# Mutating a minibinder against a Holdemania rubrerythrin-family protein

The target is a rubrerythrin rubredoxin-like domain-containing protein from Holdemania, or possibly one domain of it.

Target sequence: MLKKCEVCGLILDSELIQDRCPKCQADASRFRTLSREETEKVTRSHLTNSLLTELAAAAEHQVRLAEKGIADQLDPGCIQTFELALRQAVLLRQMIRAEIAIHTGKEKW

Starting binder, 83 residues: GLSKKAKEELRKNYLRLLKERRKAASKGKKISYDSFKKALKEFAKVDPKLAKRISKVILNKKVKDGDKLFYTFQQFYISFYLQ

Backbone model:
Amino acid sequence: MLKKCEVCGLILDSELIQDRCPKCQADASRFRTLSREETEKVTRSHLTNSLLTELAAAAEHQVRLAEKGIADQLDPGCIQTFELALRQAVLLRQMIRAEIAIHTGKEKW
Amino acid sequence: GLSKKAKEELRKNYLRLLKERRKAASKGKKISYDSFKKALKEFAKVDPKLAKRISKVILNKKVKDGDKLFYTFQQFYISFYLQ
Repeated sequence: MLKKCEVCGLILDSELIQDRCPKCQADASRFRTLSREETEKVTRSHLTNSLLTELAAAAEHQVRLAEKGIADQLDPGCIQTFELALRQAVLLRQMIRAEIAIHTGKEKW
Repeated sequence: GLSKKAKEELRKNYLRLLKERRKAASKGKKISYDSFKKALKEFAKVDPKLAKRISKVILNKKVKDGDKLFYTFQQFYISFYLQ
């Protein structure tokens, strides 16, 4: 069964919980059991969450490439291309972060 | 939060574990316990205190289910990614 730390929101299988939350150090008594509906939502989200984390990494890589390309200053056409790539990757990174936060149930932090 | 170097190392290890889990799943298998051991050993080179805390949870001898361990590692990754 899945449990969630009421202090920091970390979700762990109950078999992996010891004496304290490994992230925030709150006592294990602060873990609450997820309902069936909550557990199904987490489980149903596994593929999408994995894809979102990969996409976040890809967006971060695109930001770095675009920043380097702008800094190289080869010509206006290349700079325009990297500036577009930067704007798109920054927006995408922000959207992905928002989705991941919603999925972890901590957009109310 | 984590240092920039620790965030980058955690990201690299997470992405490697995700790829390994996906490959194992395509063969009807679960990612091995040893994959987590290797990843946390590499992370310990950058942040040994956090690696020890995560290892107490992930590298326990009681639970070796690769999917449970992977989604637990993902929770750690996401929580630090959002910081």

The target's site has two parts. One mixes the nonpolar Leu10, Ile11, Leu16 and Pro22 with the charged Asp13, Glu15 and Lys23. The other is a helical surface that includes His46, Ser50, Thr53, Glu54, Glu60, Arg97 and Ile100. The binder's helix 4 spans both, while helix 3 meets the first and helix 1 the second.

All structures and outcomes here are computed predictions, and binding has not been measured. Each round mutates the running best, initially the starting binder, and only improvements are carried forward.

## Round 1: Lys56Gln + Val57Trp + Lys68Tyr + Tyr81Val

Together, these mutations in helices 3 and 4 are predicted to be harmful. Binder Lys68 has salt bridges to target Asp13 and Glu15, which the uncharged tyrosine trades for contact with target Leu2. At position 81, the short valine gives up tyrosine's contacts with target Ala56, Arg97 and Ile100. Positions 56 and 57 keep their partners, so helix 4 is the likelier source of trouble, though no mutation is isolated.

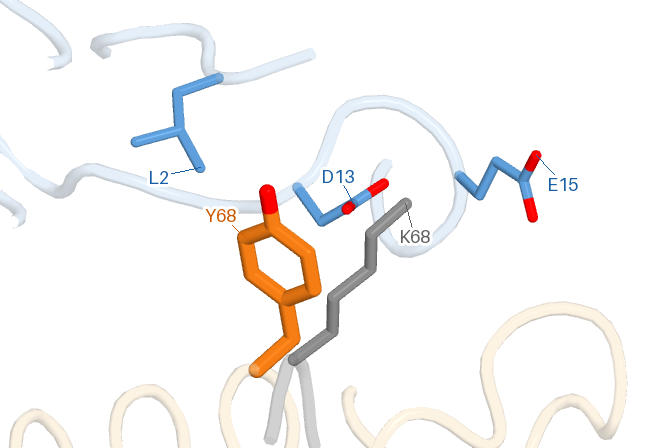
Lys68Tyr, with the old side chain gray, the new one orange, and target Leu2, Asp13 and Glu15 blue. Dashes in these pictures mark polar contacts in a single prediction; the description keeps to bonds found in a majority of the models.

## Round 2: Gln75Leu

This helix 4 mutation is predicted to be very harmful. Glutamine rests against target Ile11, whereas leucine meets target Leu10 and Lys23. The whole binder shifts, and helix 1 loses a salt bridge to target Arg64 and a hydrogen bond to target Thr53. A polar side chain at position 75 may help set how the binder sits.

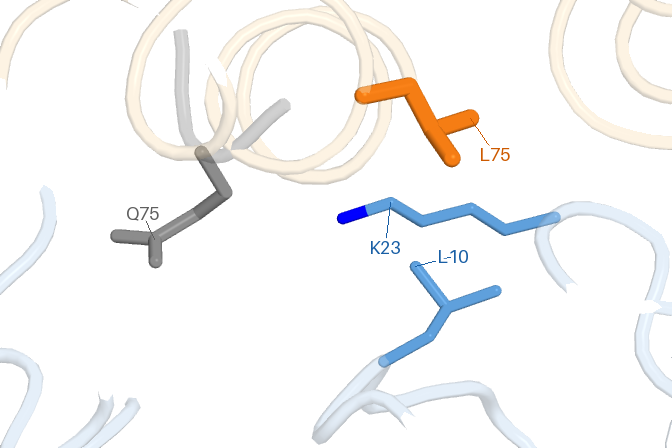
Gln75Leu near target Leu10 and Lys23, with the old binder overlaid on the new pose.

## Round 3: Tyr77Thr

Shrinking this helix 4 residue is predicted to be harmless, but brings no gain and is not kept. Threonine loses the ring's contact with target Thr53. Elsewhere, helix 1 loses contacts while helix 3 gains some, and these changes may offset each other.

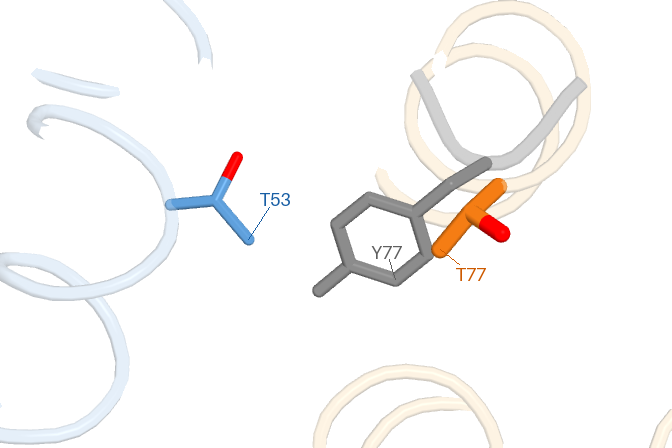
Tyr77Thr beside target Thr53.

## Round 4: Arg22Asn

The prediction for this helix 1 mutation is helpful, and it enters the running best. Arginine forms a salt bridge with target Glu54, which the shorter, neutral asparagine only grazes. The contacts do not explain the gain, a reminder that a salt bridge is not automatically an asset.

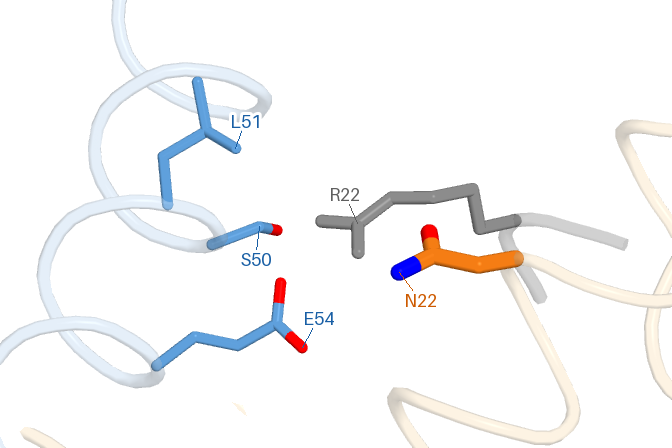
Arg22Asn with target Ser50, Leu51 and Glu54.

## Round 5: Ser79Ala

Removing this hydroxyl from helix 4 is predicted to be harmful. Both side chains touch target Lys23, but nearby binder Tyr81 loses its hold on target Arg97, including a backbone hydrogen bond. The cost may therefore be indirect, arising from how the end of the helix settles.

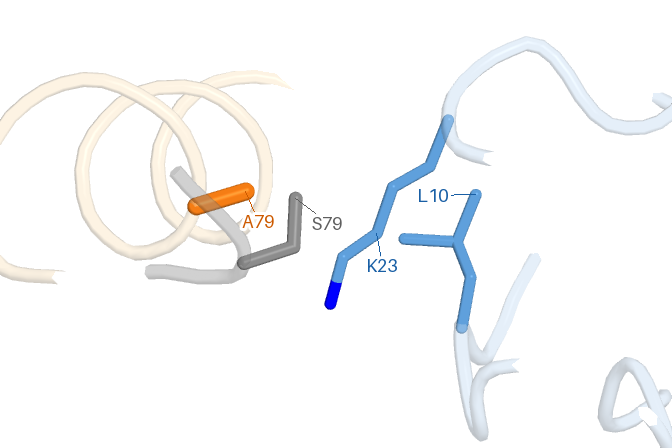
Ser79Ala with target Leu10 and Lys23.

## Round 6: Ile78His

Histidine at this helix 4 position is predicted to do great harm. Isoleucine makes a nonpolar contact with target Ile100. Histidine keeps that partner and also reaches target Asn49 and Thr104, while binder Tyr81 parts from target Ile100. A polar ring probably fits poorly in a space suited to a branched hydrocarbon, despite its extra neighbours.

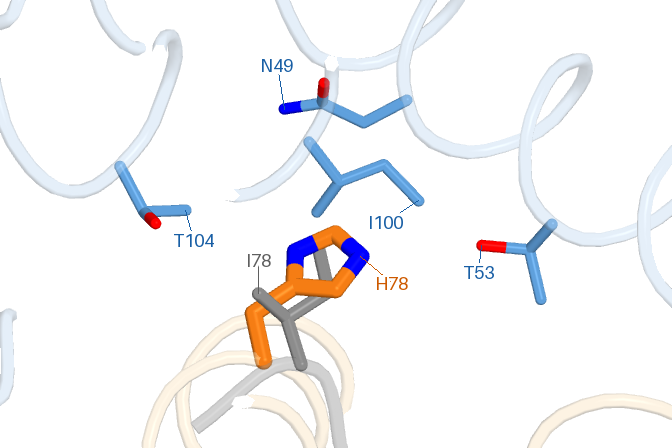
Ile78His among target Asn49, Thr53, Ile100 and Thr104.

## Round 7: Arg53Asn

This helix 3 mutation comes out as harmless in the prediction, leaving the running best unchanged. Arginine hydrogen-bonds to the backbone of target Pro22 and lies against that residue and target Gln25. Asparagine retains only the touch on the proline, suggesting that arginine's reach is dispensable.

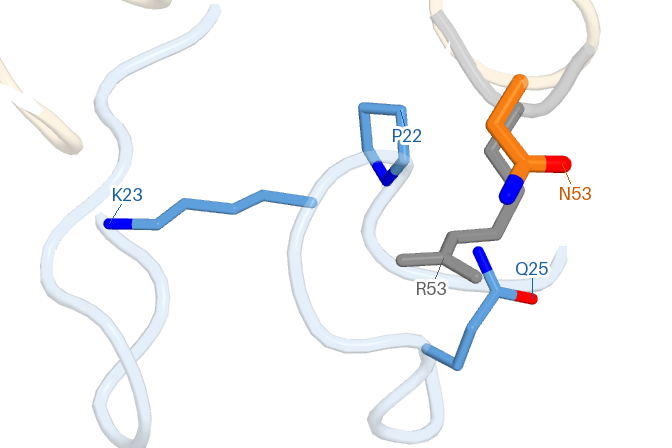
Arg53Asn by target Pro22, Lys23 and Gln25.

## Round 8: Glu9Gln + Asn22Arg + Ile54Leu + Gln74Lys

The combination is predicted to be very harmful. Binder positions 9 (helix 1) and 54 (helix 3) have no lasting target contact before or after. Binder Arg22 regains its salt bridge to target Glu54, undoing the helpful mutation of round 4. In helix 4, Gln74 hydrogen-bonds to target Ser50, whereas lysine only brushes that area. Losing this bond plausibly adds to the damage, but its share is unknown.

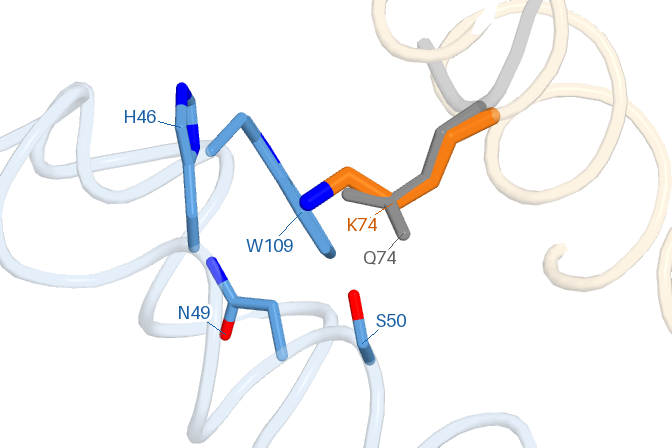
Gln74Lys with target His46, Asn49, Ser50 and Trp109.

## Round 9: Arg11Gln + Tyr14Trp + Gln75Arg + Phe76Leu

This set is predicted to be helpful, and all four join the running best. In helix 1, Gln11 turns arginine's simple contact with target Glu60 into a hydrogen bond and touches target Ala57. Binder Trp14 preserves tyrosine's hydrogen bond to target Thr53.

In helix 4, Arg75 stays against target Ile11, adds a hydrogen bond to its backbone and reaches target Trp109, as suits a long side chain tipped with hydrogen-bond donors. Binder Leu76 covers target Leu10 and Pro22 as phenylalanine does. Binder Gln74 also gains a bond to the backbone of target His46, although binder Lys68 loses its salt bridge to target Asp13. The new hydrogen bonds may explain the gain, but no single mutation can be credited.

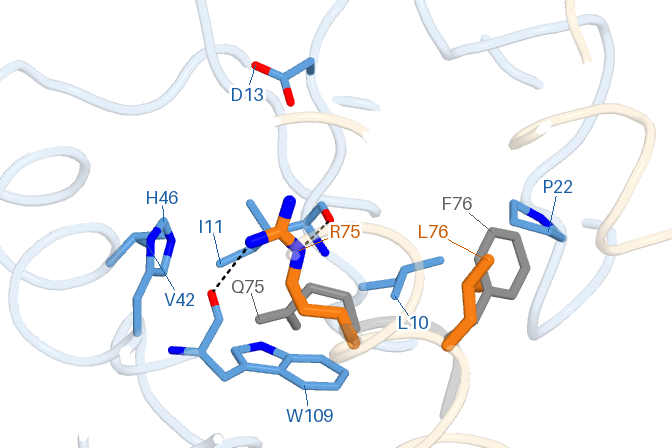
Gln75Arg + Phe76Leu with target Leu10, Ile11, Pro22, His46 and Trp109.

## Round 10: Val63Ala + Leu76Ile + Phe80Ile + Tyr81Phe

These mutations, one in a loop and three in helix 4, are predicted to be strongly harmful. In the loop, Ala63 still touches target Glu15 and Leu16. However, position 76 loses target Pro22, position 80 loses target Lys23, and position 81 loses its faint contact with target Glu60 and Arg97. Several losses along one helix may add up.

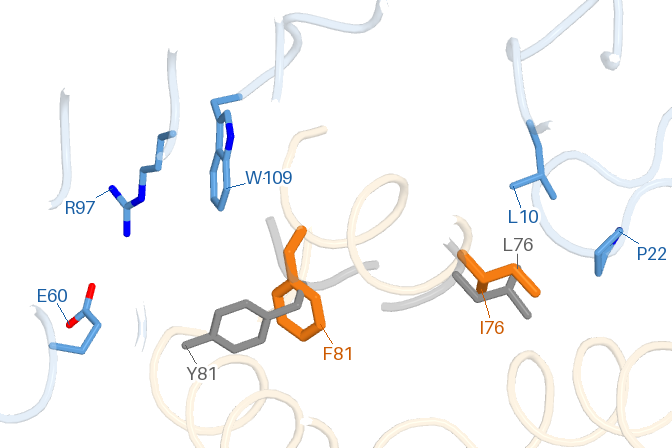
Tyr81Phe + Leu76Ile with target Leu10, Pro22, Glu60, Arg97 and Trp109.

## Round 11: Lys68Glu

Reversing this charge on helix 4 is predicted to be harmful. Lysine lies against target Asp13 and pairs with target Glu15. Glutamate forfeits that salt bridge and places a negative charge beside the aspartate, so repulsion probably contributes.

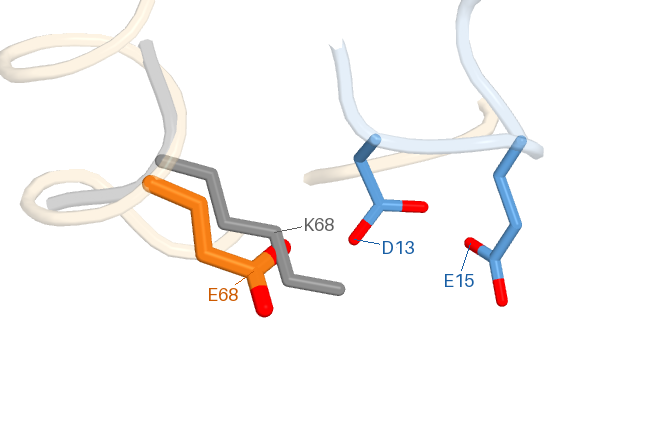
Lys68Glu near target Asp13 and Glu15.

## Round 12: Thr72Trp + Arg75Val + Ser79Lys + Phe80Trp

A large harmful effect is predicted for these helix 4 mutations. Binder Trp72 extends threonine's contact with target Leu16 to target Leu12 and Pro22, and binder Lys79 still meets target Lys23. But Val75 loses target Ile11 and its backbone hydrogen bond, and Trp80 loses target Lys23. The loss at position 75 echoes round 2, though added bulk elsewhere could also be responsible.

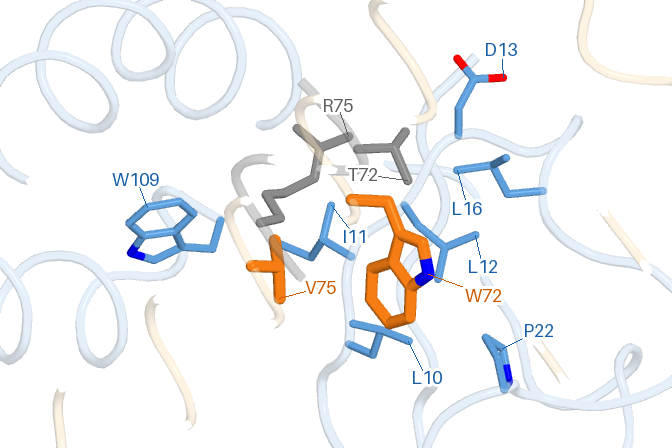
Arg75Val + Thr72Trp with target Ile11, Leu12, Leu16, Pro22 and Trp109.

## Round 13: Lys68Leu

Leucine at this helix 4 position is predicted to be harmful. It touches target Asp13 and Leu16 but cannot form lysine's salt bridge with target Glu15. Since leucine brings no charge repulsion, the result suggests that the positive charge itself is useful.

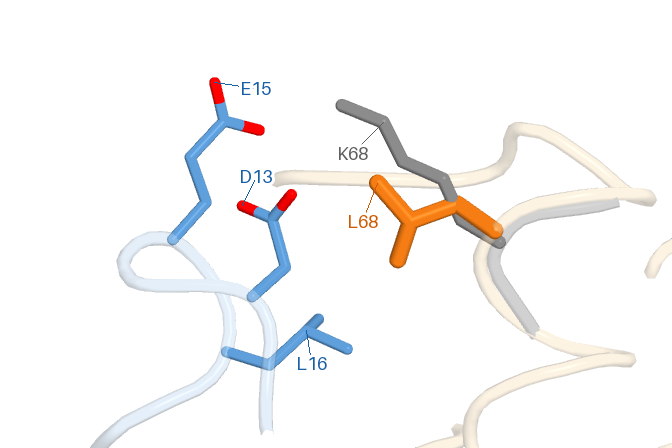
Lys68Leu with target Asp13, Glu15 and Leu16.

## Round 14: Leu82Phe

At the end of helix 4, this mutation is predicted to be helpful and becomes part of the running best. Phenylalanine keeps leucine's contacts with target Arg97 and Ile100 and adds target Ala56. The larger ring probably fills this patch better, even though binder Ile78 loses contact with target Ile100.

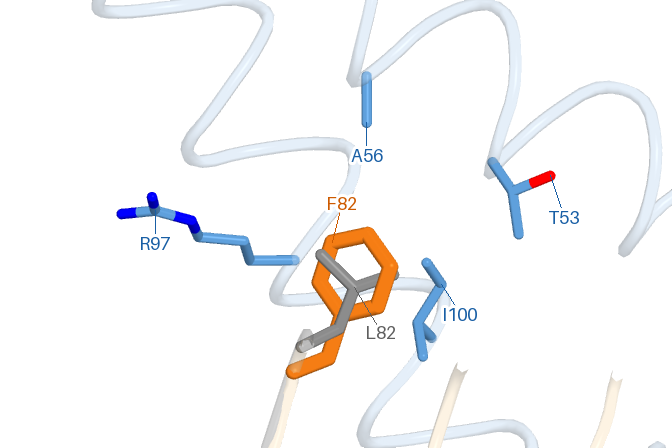
Leu82Phe among target Thr53, Ala56, Arg97 and Ile100.

## Round 15: Arg53Ile

The predicted effect of this helix 3 mutation is harmful. Arginine now hydrogen-bonds to the backbone of target Pro22 and Lys23, while isoleucine merely leans on the proline. Asparagine is tolerated in round 7 without such bonds, so the position may simply prefer a polar residue, or the bonds may matter more in this later design.

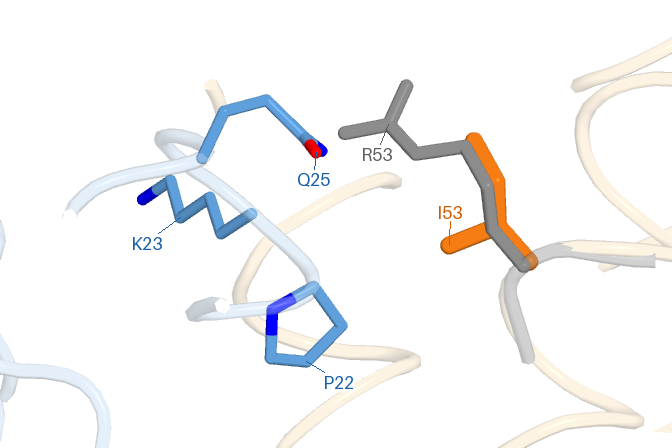
Arg53Ile by target Pro22, Lys23 and Gln25.

## Round 16: Lys27Ala

This helix 1 mutation is predicted to be harmless, with no gain to carry forward. Neither side chain makes lasting contact with the target, which fits the lack of effect.

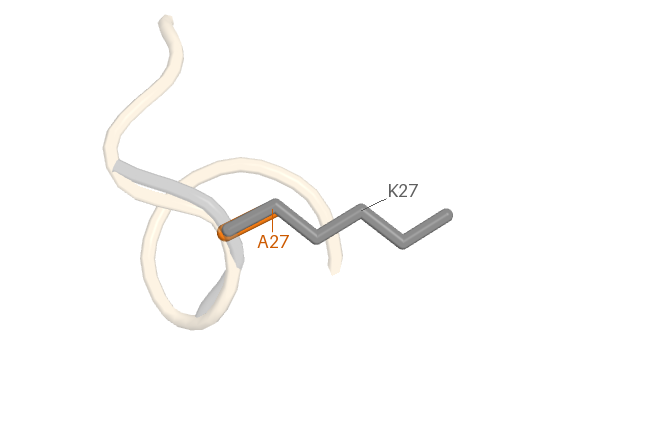
Lys27Ala, with no target residue near enough to draw.

## The best design

The overall best arises in round 14 and carries Arg11Gln + Tyr14Trp + Arg22Asn + Gln75Arg + Phe76Leu + Leu82Phe. It is predicted to be far better than the start, and its interface is modelled with confidence.

Final sequence: GLSKKAKEELQKNWLRLLKERNKAASKGKKISYDSFKKALKEFAKVDPKLAKRISKVILNKKVKDGDKLFYTFQRLYISFYFQ

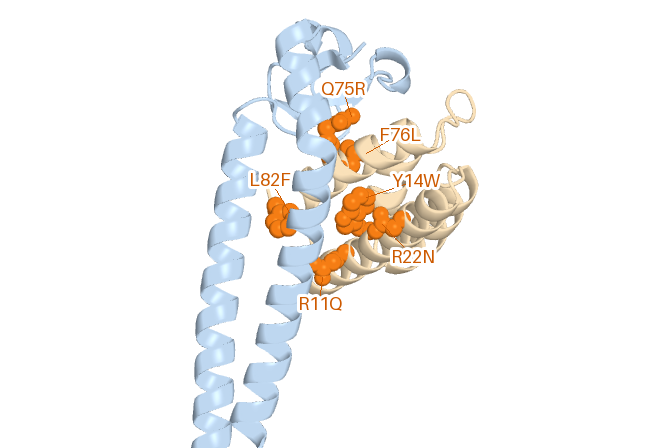
The final complex, with the target pale blue, the binder pale orange, and side chains that differ from the start as orange spheres.

## What this target wants from a binder

The predictions favor an interface carried by helix 4. Its polar positions call for a positive charge at 68 facing target Asp13 and Glu15, glutamine at 74 bonding to target His46 and Ser50, and a long hydrogen-bond donor at 75 reaching target Ile11. Between and beyond these, they favor leucine at 76 over target Leu10 and Pro22, isoleucine at 78, serine at 79, and phenylalanine at 82 against target Ala56, Arg97 and Ile100.

In support, the favored design keeps Phe80 and Tyr81, hydrogen-bonds from binder positions 11 and 14 to target Glu60 and Thr53, and has asparagine at 22 and a polar residue at 53. The evidence for binder positions 11, 14, 74, 76, 80 and 81 comes only from combined mutations, so those preferences are less certain.

The binder mutations most clearly disfavored are leucine at 75 and histidine at 78. The predictions also argue against removing the positive charge at 68, or placing alanine at 79, isoleucine at 53 or arginine at 22.